# Designing an antibody Fv against a Microvirus nonstructural protein

A phenylalanine on one strand is the landmark of this site on the nonstructural protein of Microvirus sp. Around it lie aspartates, other hydrophobic side chains and a loop containing prolines.

Target sequence: MIYNVYVVYDKVAEEAGPPFTAVNDAVAQRMFAQMNIPLSLRSEYDLVRVAFYDSKDMLLSPDSPYCLTQKGKEDSDE

Starting Fv: VH: EVQLVESGGGLVQPGGSLRLSCAASGFTFRHKSMSWVRQAPGKGLEWVSVILPDGDIYYADSVKGRFTISRHNSKNTLYLQMNSLRAEDTAVYYCARIDSSRDVWGQGTTVTVSS VL: DIVMTQSPSFLSASVGDRVTITCRASQGITKFLAWYQQKPGKAPKLLIYAASKLQSGVPSRFSGSGSGTEFTLTISSLQPEDFATYYCQQSYSGGGITFGQGTKLEIK

Computed backbone of the complex, before any changes:
Amino acid sequence: MIYNVYVVYDKVAEEAGPPFTAVNDAVAQRMFAQMNIPLSLRSEYDLVRVAFYDSKDMLLSPDSPYCLTQKGKEDSDE
Amino acid sequence: EVQLVESGGGLVQPGGSLRLSCAASGFTFRHKSMSWVRQAPGKGLEWVSVILPDGDIYYADSVKGRFTISRHNSKNTLYLQMNSLRAEDTAVYYCARIDSSRDVWGQGTTVTVSS
Amino acid sequence: DIVMTQSPSFLSASVGDRVTITCRASQGITKFLAWYQQKPGKAPKLLIYAASKLQSGVPSRFSGSGSGTEFTLTISSLQPEDFATYYCQQSYSGGGITFGQGTKLEIK
């Protein structure tokens, strides 16, 4: 199956933390929401998808970084 | 050699349907996000849709509900089903893998929507 | 939705001139901006990725700079083959991929 690979990007430090995986963007956003980041500091961090991982082949494939914490064209509250 | 080759363009009447195909080669197709980008005559580039390896799909507002992107990973083929076509959909349609330094674009296929 | 605004939309210049094209993003995209060149009847060609990194095979007269919301493409000495339309592009924010409206560079 495909797992997506994410990082939490610190906009103040200008550096990402260690990568983690989720089965899709929605699960990753839930995981990000549950992280111990004070609400007053949330705007300093972005959740960014950076790769896909194929668990059958054990291969990582990079993709263009995509920020999930800035809303896209979806008609929903993120 | 990485290649993307579009096909299926043509002349169609308003309200008609057309299906575009893009044959991919030279890379592991199922591992990459794939996009359609179009360009109306004399106009700029307009992104249409993307399909991710996890199956998630995004559309531009201008085509949402009318166009359907899909892929067949074992055939290395990307598709765009275009329904309810309008004159403003007239464009060259490019298949693209937009991936930082590893971009690949096809030559494009022309769709003309005219009475 | 994120808007990418290029300036100028049209530019007339001579061979040997130095040219600067700017791109402004309506939201911060860090350094994840690309520049493309397109000639009539052809697909876009990637010149610069990650704001400033030169794509393989692109002449060193092309350079890019910027971060956040403001970005520039510079051609240090125009050659005849550089007359084309240039687009900035981002895929970092906004739910999809966004192109600027384009800058057409023509012979004076």

All structures and binding effects described here are computed predictions, not measurements. Numbering runs sequentially along each chain. Each variant is made from, and compared with, the best design so far, called the reference.

## The target's proline loop and the aspartates before it

Does heavy-chain Asp99Pro bind more tightly or more loosely than the starting design?

Prediction: More loosely. Asp99 in CDR-H3 sits near the like charge of target Asp63, whereas proline only grazes Asp63 and Ser64. The pose shifts, and light-chain Tyr92 loses target Val48, Pro65 and its backbone hydrogen bond with Cys67. New contacts from light-chain Thr30 and Phe32 apparently do not compensate.

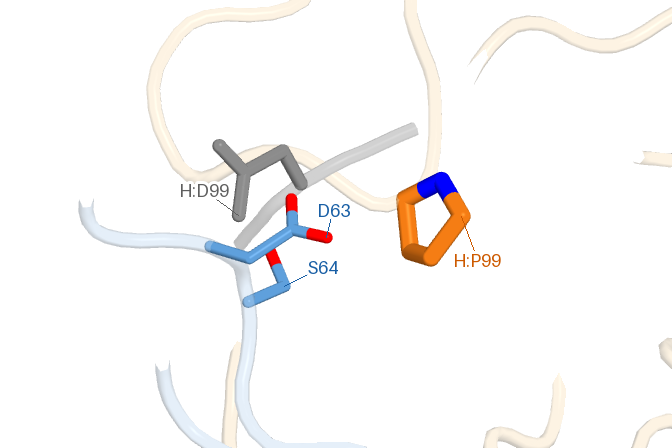
Heavy-chain Asp99Pro near target Asp63 and Ser64, with the old side chain gray, the new one orange and target residues blue. These views use one predicted model apiece and draw its polar contacts as dashes; the text counts only contacts that most of the models share.

What does light-chain Phe32Trp do to affinity?

Prediction: It raises it. Both rings at this CDR-L1 position rest against target Pro65. Proline stacks well on aromatic faces, and the broader indole probably covers it better. This variant becomes the reference.

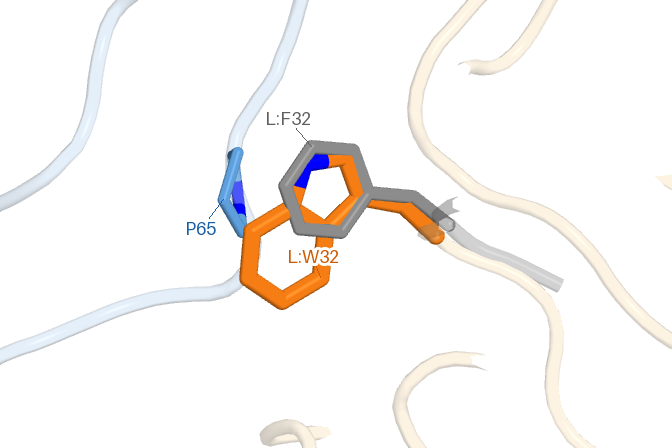
Light-chain Phe32Trp beside target Pro65.

Which binds more strongly, heavy-chain Arg30Ser or the reference?

Prediction: Neither; they look equivalent. Arg30 in CDR-H1 forms salt bridges with target Asp54 and Asp57, while serine finds no lasting partner. Hydrogen bonds to target Ser61, Asp63 and Ser64 rearrange, perhaps offsetting the loss. Arg30 stays.

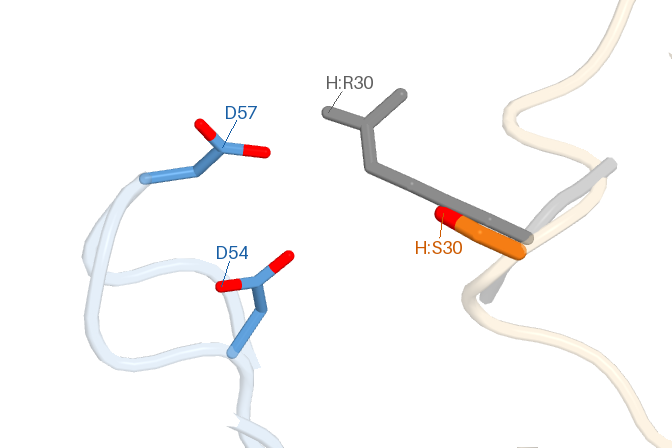
Heavy-chain Arg30Ser with target Asp54 and Asp57.

Is binding tighter or looser with light-chain Trp32Gln + Ser91Glu?

Prediction: Much looser. Gln32 still meets target Pro65, but without an aromatic face. Ser91 in CDR-L3 only brushes the loop; glutamate hydrogen-bonds to target Ser64 but brings its charge close to Asp63. Both the missing ring and the repulsion could contribute.

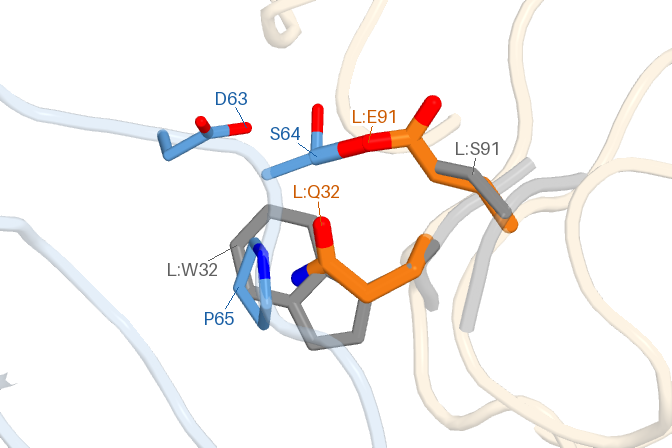
Light-chain Trp32Gln + Ser91Glu with target Asp63, Ser64 and Pro65.

## The target's strands and the adjoining loop

How does heavy-chain His31Glu + light-chain Thr30Asn affect affinity?

Prediction: It lowers it. His31 in CDR-H1 hydrogen-bonds to target Asp54 and lies against Leu59 and Ser61. Glutamate keeps only the backbone bond to Ser61 and faces target Asp54 and Asp57, a likely repulsion. In CDR-L1, Asn30 trades threonine's contact with target Tyr9 for Lys11 and a hydrogen bond to Asp46, so either replacement may be costly.

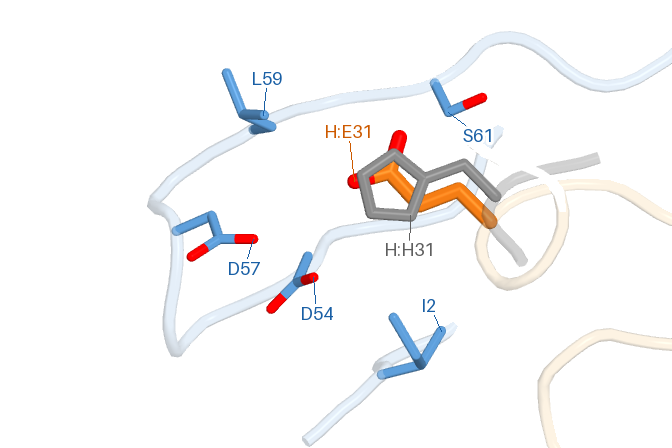
Heavy-chain His31Glu among target Asp54, Asp57, Leu59 and Ser61.

How does heavy-chain Ser33Ala + Asp99Phe rank against the reference?

Prediction: The reference binds more strongly. Ala33 in CDR-H1 gives up serine's hydrogen bond to target Asp63 and touches Phe52. Phe99 removes a like charge and presses against target Asp63 and Tyr66, while heavy-chain Ser100 loses a hydrogen bond to target Ser64. A bulky ring may suit this polar spot poorly, though the pair leaves the cause open.

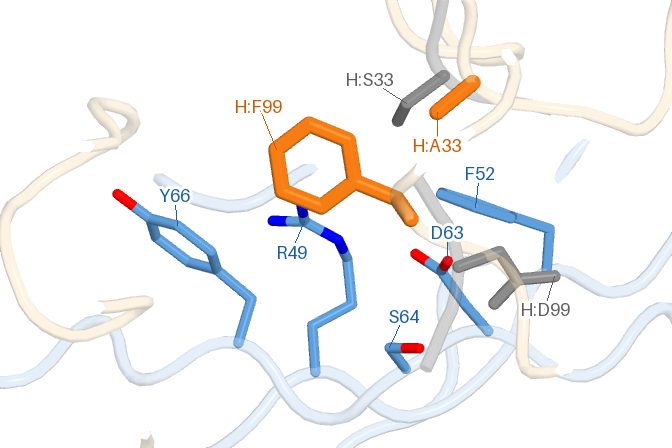
Heavy-chain Ser33Ala + Asp99Phe with target Phe52, Asp63, Ser64 and Tyr66.

Does heavy-chain His31Tyr + light-chain Gly94Ser bind more tightly or more loosely?

Prediction: More loosely. Tyr31 keeps histidine's contacts, adds a hydrogen bond to target Asp57 and reaches Ile2, which heavy-chain Pro53 no longer touches. In CDR-L3, Gly94 has no steady partner, and serine only skims target Tyr66 and Gln70 to Gly72. The contacts do not explain the decline.

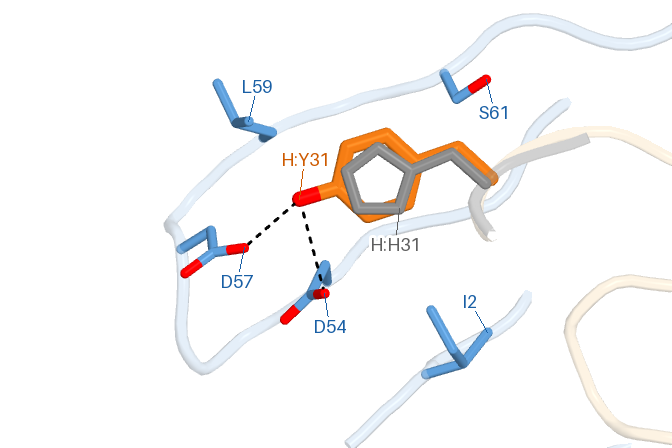
Heavy-chain His31Tyr with target Ile2, Asp54, Asp57, Leu59 and Ser61.

What happens to affinity with light-chain Trp32Ile?

Prediction: It falls. Isoleucine still touches target Pro65, but light-chain Tyr92 loses its own contact with that proline. Hydrophobicity alone seems insufficient here; a broad, flat ring probably matters.

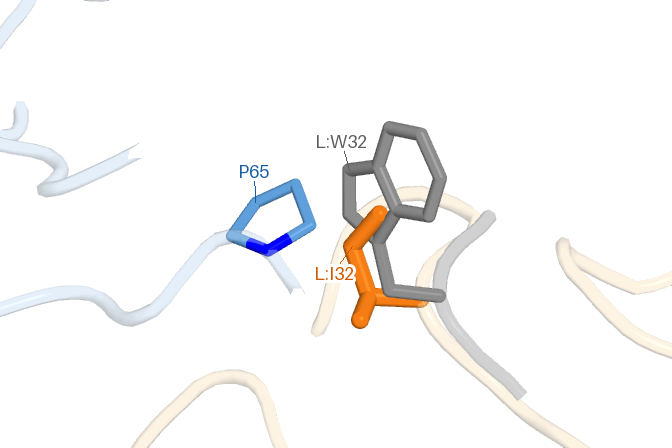
Light-chain Trp32Ile beside target Pro65.

Which is the stronger binder, heavy-chain Asp99Asn or the reference?

Prediction: They look about equal. Asparagine removes the negative charge near target Asp63 and hydrogen-bonds to the backbone of Pro62. That such a conservative replacement gains nothing suggests the like-charge pairing costs little. Asp99 stays.

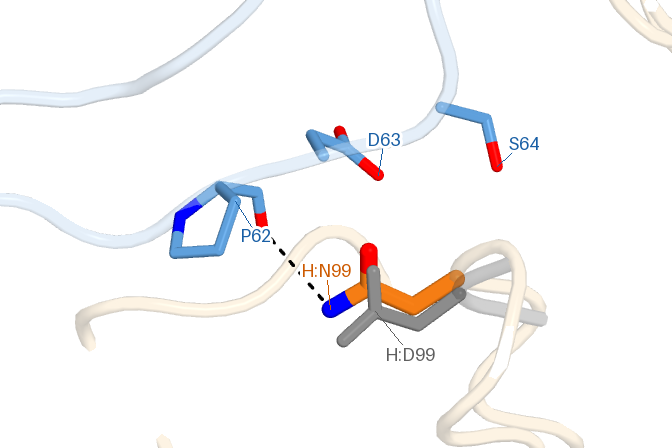
Heavy-chain Asp99Asn with target Pro62, Asp63 and Ser64.

Does heavy-chain His31Ile + light-chain Thr30Met tighten or loosen binding?

Prediction: It tightens it. Ile31 gives up histidine's hydrogen bonds but keeps contact with target Asp54, Leu59 and Ser61 and adds Phe52 and Tyr53. Met30 lies against target Tyr9, as threonine does. Elsewhere, heavy-chain Thr28 reaches target Leu59 and light-chain Tyr92 reaches Tyr66. Better nonpolar packing is a plausible cause, though the credit cannot be divided. Both replacements enter the reference.

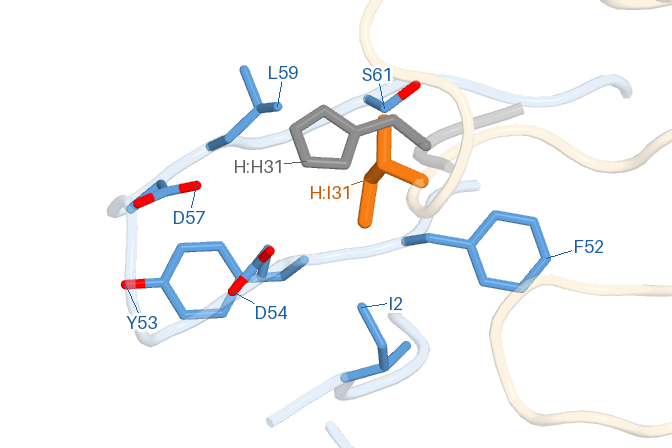
Heavy-chain His31Ile with target Phe52, Tyr53, Asp54, Leu59 and Ser61.

## The target's N-terminal strand and the rim of the site

What does heavy-chain Asp54Ile + light-chain Trp32Tyr do to affinity?

Prediction: It lowers it. Heavy-chain Asp54 in CDR-H2 hydrogen-bonds to target Asn4 but sits near the like charge of Asp25. Isoleucine instead meets target Ile2, as do heavy-chain Ile31 and Pro53, and heavy-chain Ser33 gains Phe52. Tyr32 stays on target Pro65, while light-chain Tyr92 loses Tyr66. The smaller ring may be the cost, but isoleucine's bulk could be too.

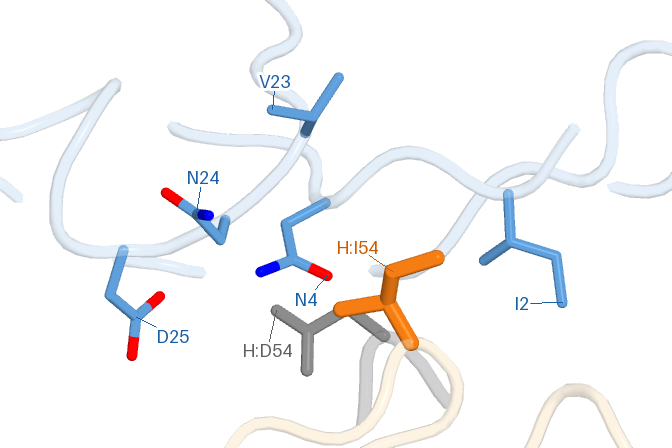
Heavy-chain Asp54Ile with target Ile2, Asn4 and Asp25.

How does heavy-chain Arg30Ser + light-chain Ser91Asp compare with the reference?

Prediction: The reference is stronger. The salt bridges to target Asp54 and Asp57 go, and Asp91 gains a hydrogen bond to target Ser64. As with glutamate, an acid at light-chain 91 may be unwelcome by this acidic loop, although the lost arginine could also matter now.

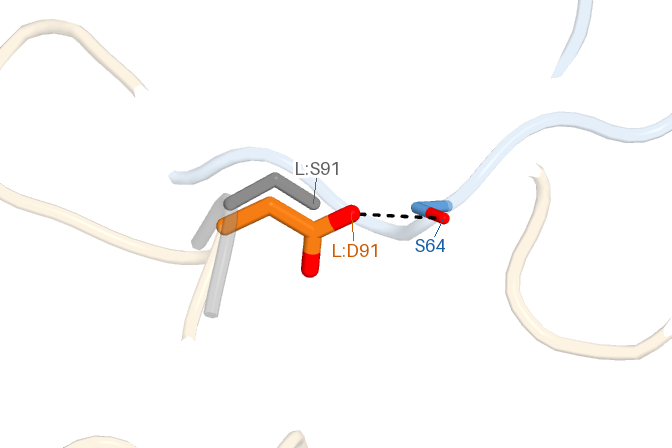
Light-chain Ser91Asp beside target Ser64.

Is heavy-chain Arg30Ser + light-chain Met30Thr a tighter or a looser binder?

Prediction: Looser. The same salt bridges disappear, while threonine keeps the contact with target Tyr9. Since Arg30Ser alone is neutral in an earlier reference, methionine may cover Tyr9 better. Alternatively, Arg30 may count for more once its neighbor His31 no longer bonds to target Asp54.

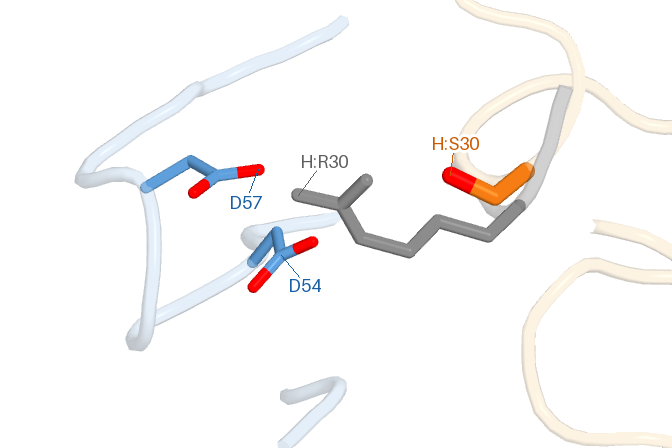
Heavy-chain Arg30Ser with target Asp54 and Asp57.

How does affinity respond to heavy-chain Asp54Ala + light-chain Gly95Thr?

Prediction: It rises. Ala54 gives up the hydrogen bond to target Asn4, removes a charge near Asp25 and touches Ile2. Heavy-chain Ile31 and Pro53 also reach target Ile2, and heavy-chain Ser33 meets Phe52. Thr95 in CDR-L3 keeps glycine's backbone hydrogen bond to target Tyr66. The Ile54 variant gains the same contacts, so they alone cannot explain the improvement; alanine's small size, the retained Trp32 or Thr95 may make the difference. This pair is carried forward.

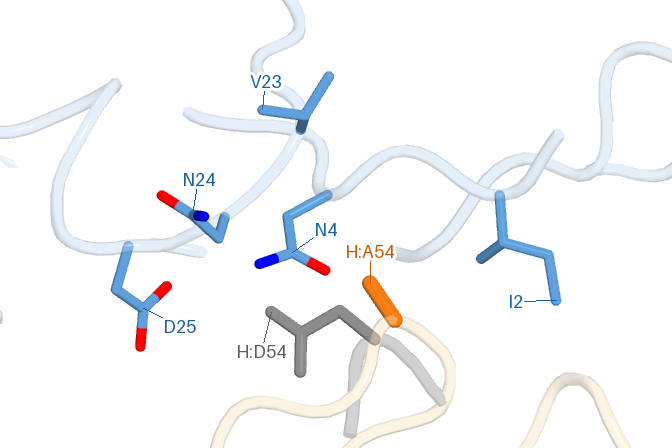
Heavy-chain Asp54Ala with target Ile2, Asn4 and Asp25.

Which binds more strongly, heavy-chain Ser33Ala or the reference?

Prediction: Neither. Alanine keeps the contact with target Phe52 and loses the hydrogen bond to Asp63, which therefore seems dispensable. This points toward Phe99 as the liability in the earlier pair, although the background differs. Ser33 stays.

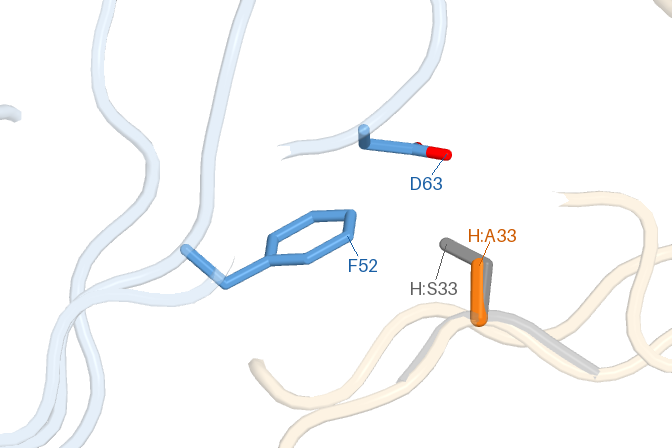
Heavy-chain Ser33Ala with target Phe52 and Asp63.

## The whole interface

The best design carries heavy-chain His31Ile + Asp54Ala and light-chain Thr30Met + Phe32Trp + Gly95Thr. It is predicted to bind far better than the starting Fv, with a confidently modelled interface.

Final Fv: VH: EVQLVESGGGLVQPGGSLRLSCAASGFTFRIKSMSWVRQAPGKGLEWVSVILPAGDIYYADSVKGRFTISRHNSKNTLYLQMNSLRAEDTAVYYCARIDSSRDVWGQGTTVTVSS VL: DIVMTQSPSFLSASVGDRVTITCRASQGIMKWLAWYQQKPGKAPKLLIYAASKLQSGVPSRFSGSGSGTEFTLTISSLQPEDFATYYCQQSYSGTGITFGQGTKLEIK

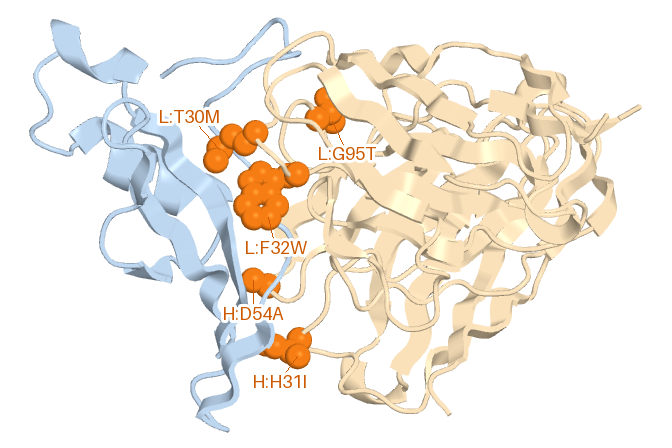
The final complex, with the target pale blue, the binder pale orange and side chains that differ from the start as orange spheres.

What does this target want from a binder?

The predictions favor nonpolar cover for two patches. Over target Ile2, Phe52 and Leu59, they favor heavy-chain Ile31 and a small, uncharged residue at heavy-chain 54, alongside Leu52 and Pro53. Over target Pro65, they favor tryptophan at light-chain 32, flanked by light-chain Tyr92 bonding to the backbone of target Cys67 and Met30 against target Tyr9. Light-chain Thr95 holds a backbone bond to target Tyr66. Among the replacements, only Trp32 shows its benefit in isolation.

Heavy-chain Arg30 is worth keeping opposite target Asp54 and Asp57, though its value may depend on context. Heavy-chain 33 accepts serine or alanine, and heavy-chain 99 aspartate or asparagine.

The predictions disfavor proline at heavy-chain 99 and smaller side chains at light-chain 32. On the weaker evidence of paired replacements, they also disfavor phenylalanine at heavy-chain 99 and acids at heavy-chain 31 or light-chain 91, close to the target's own aspartates.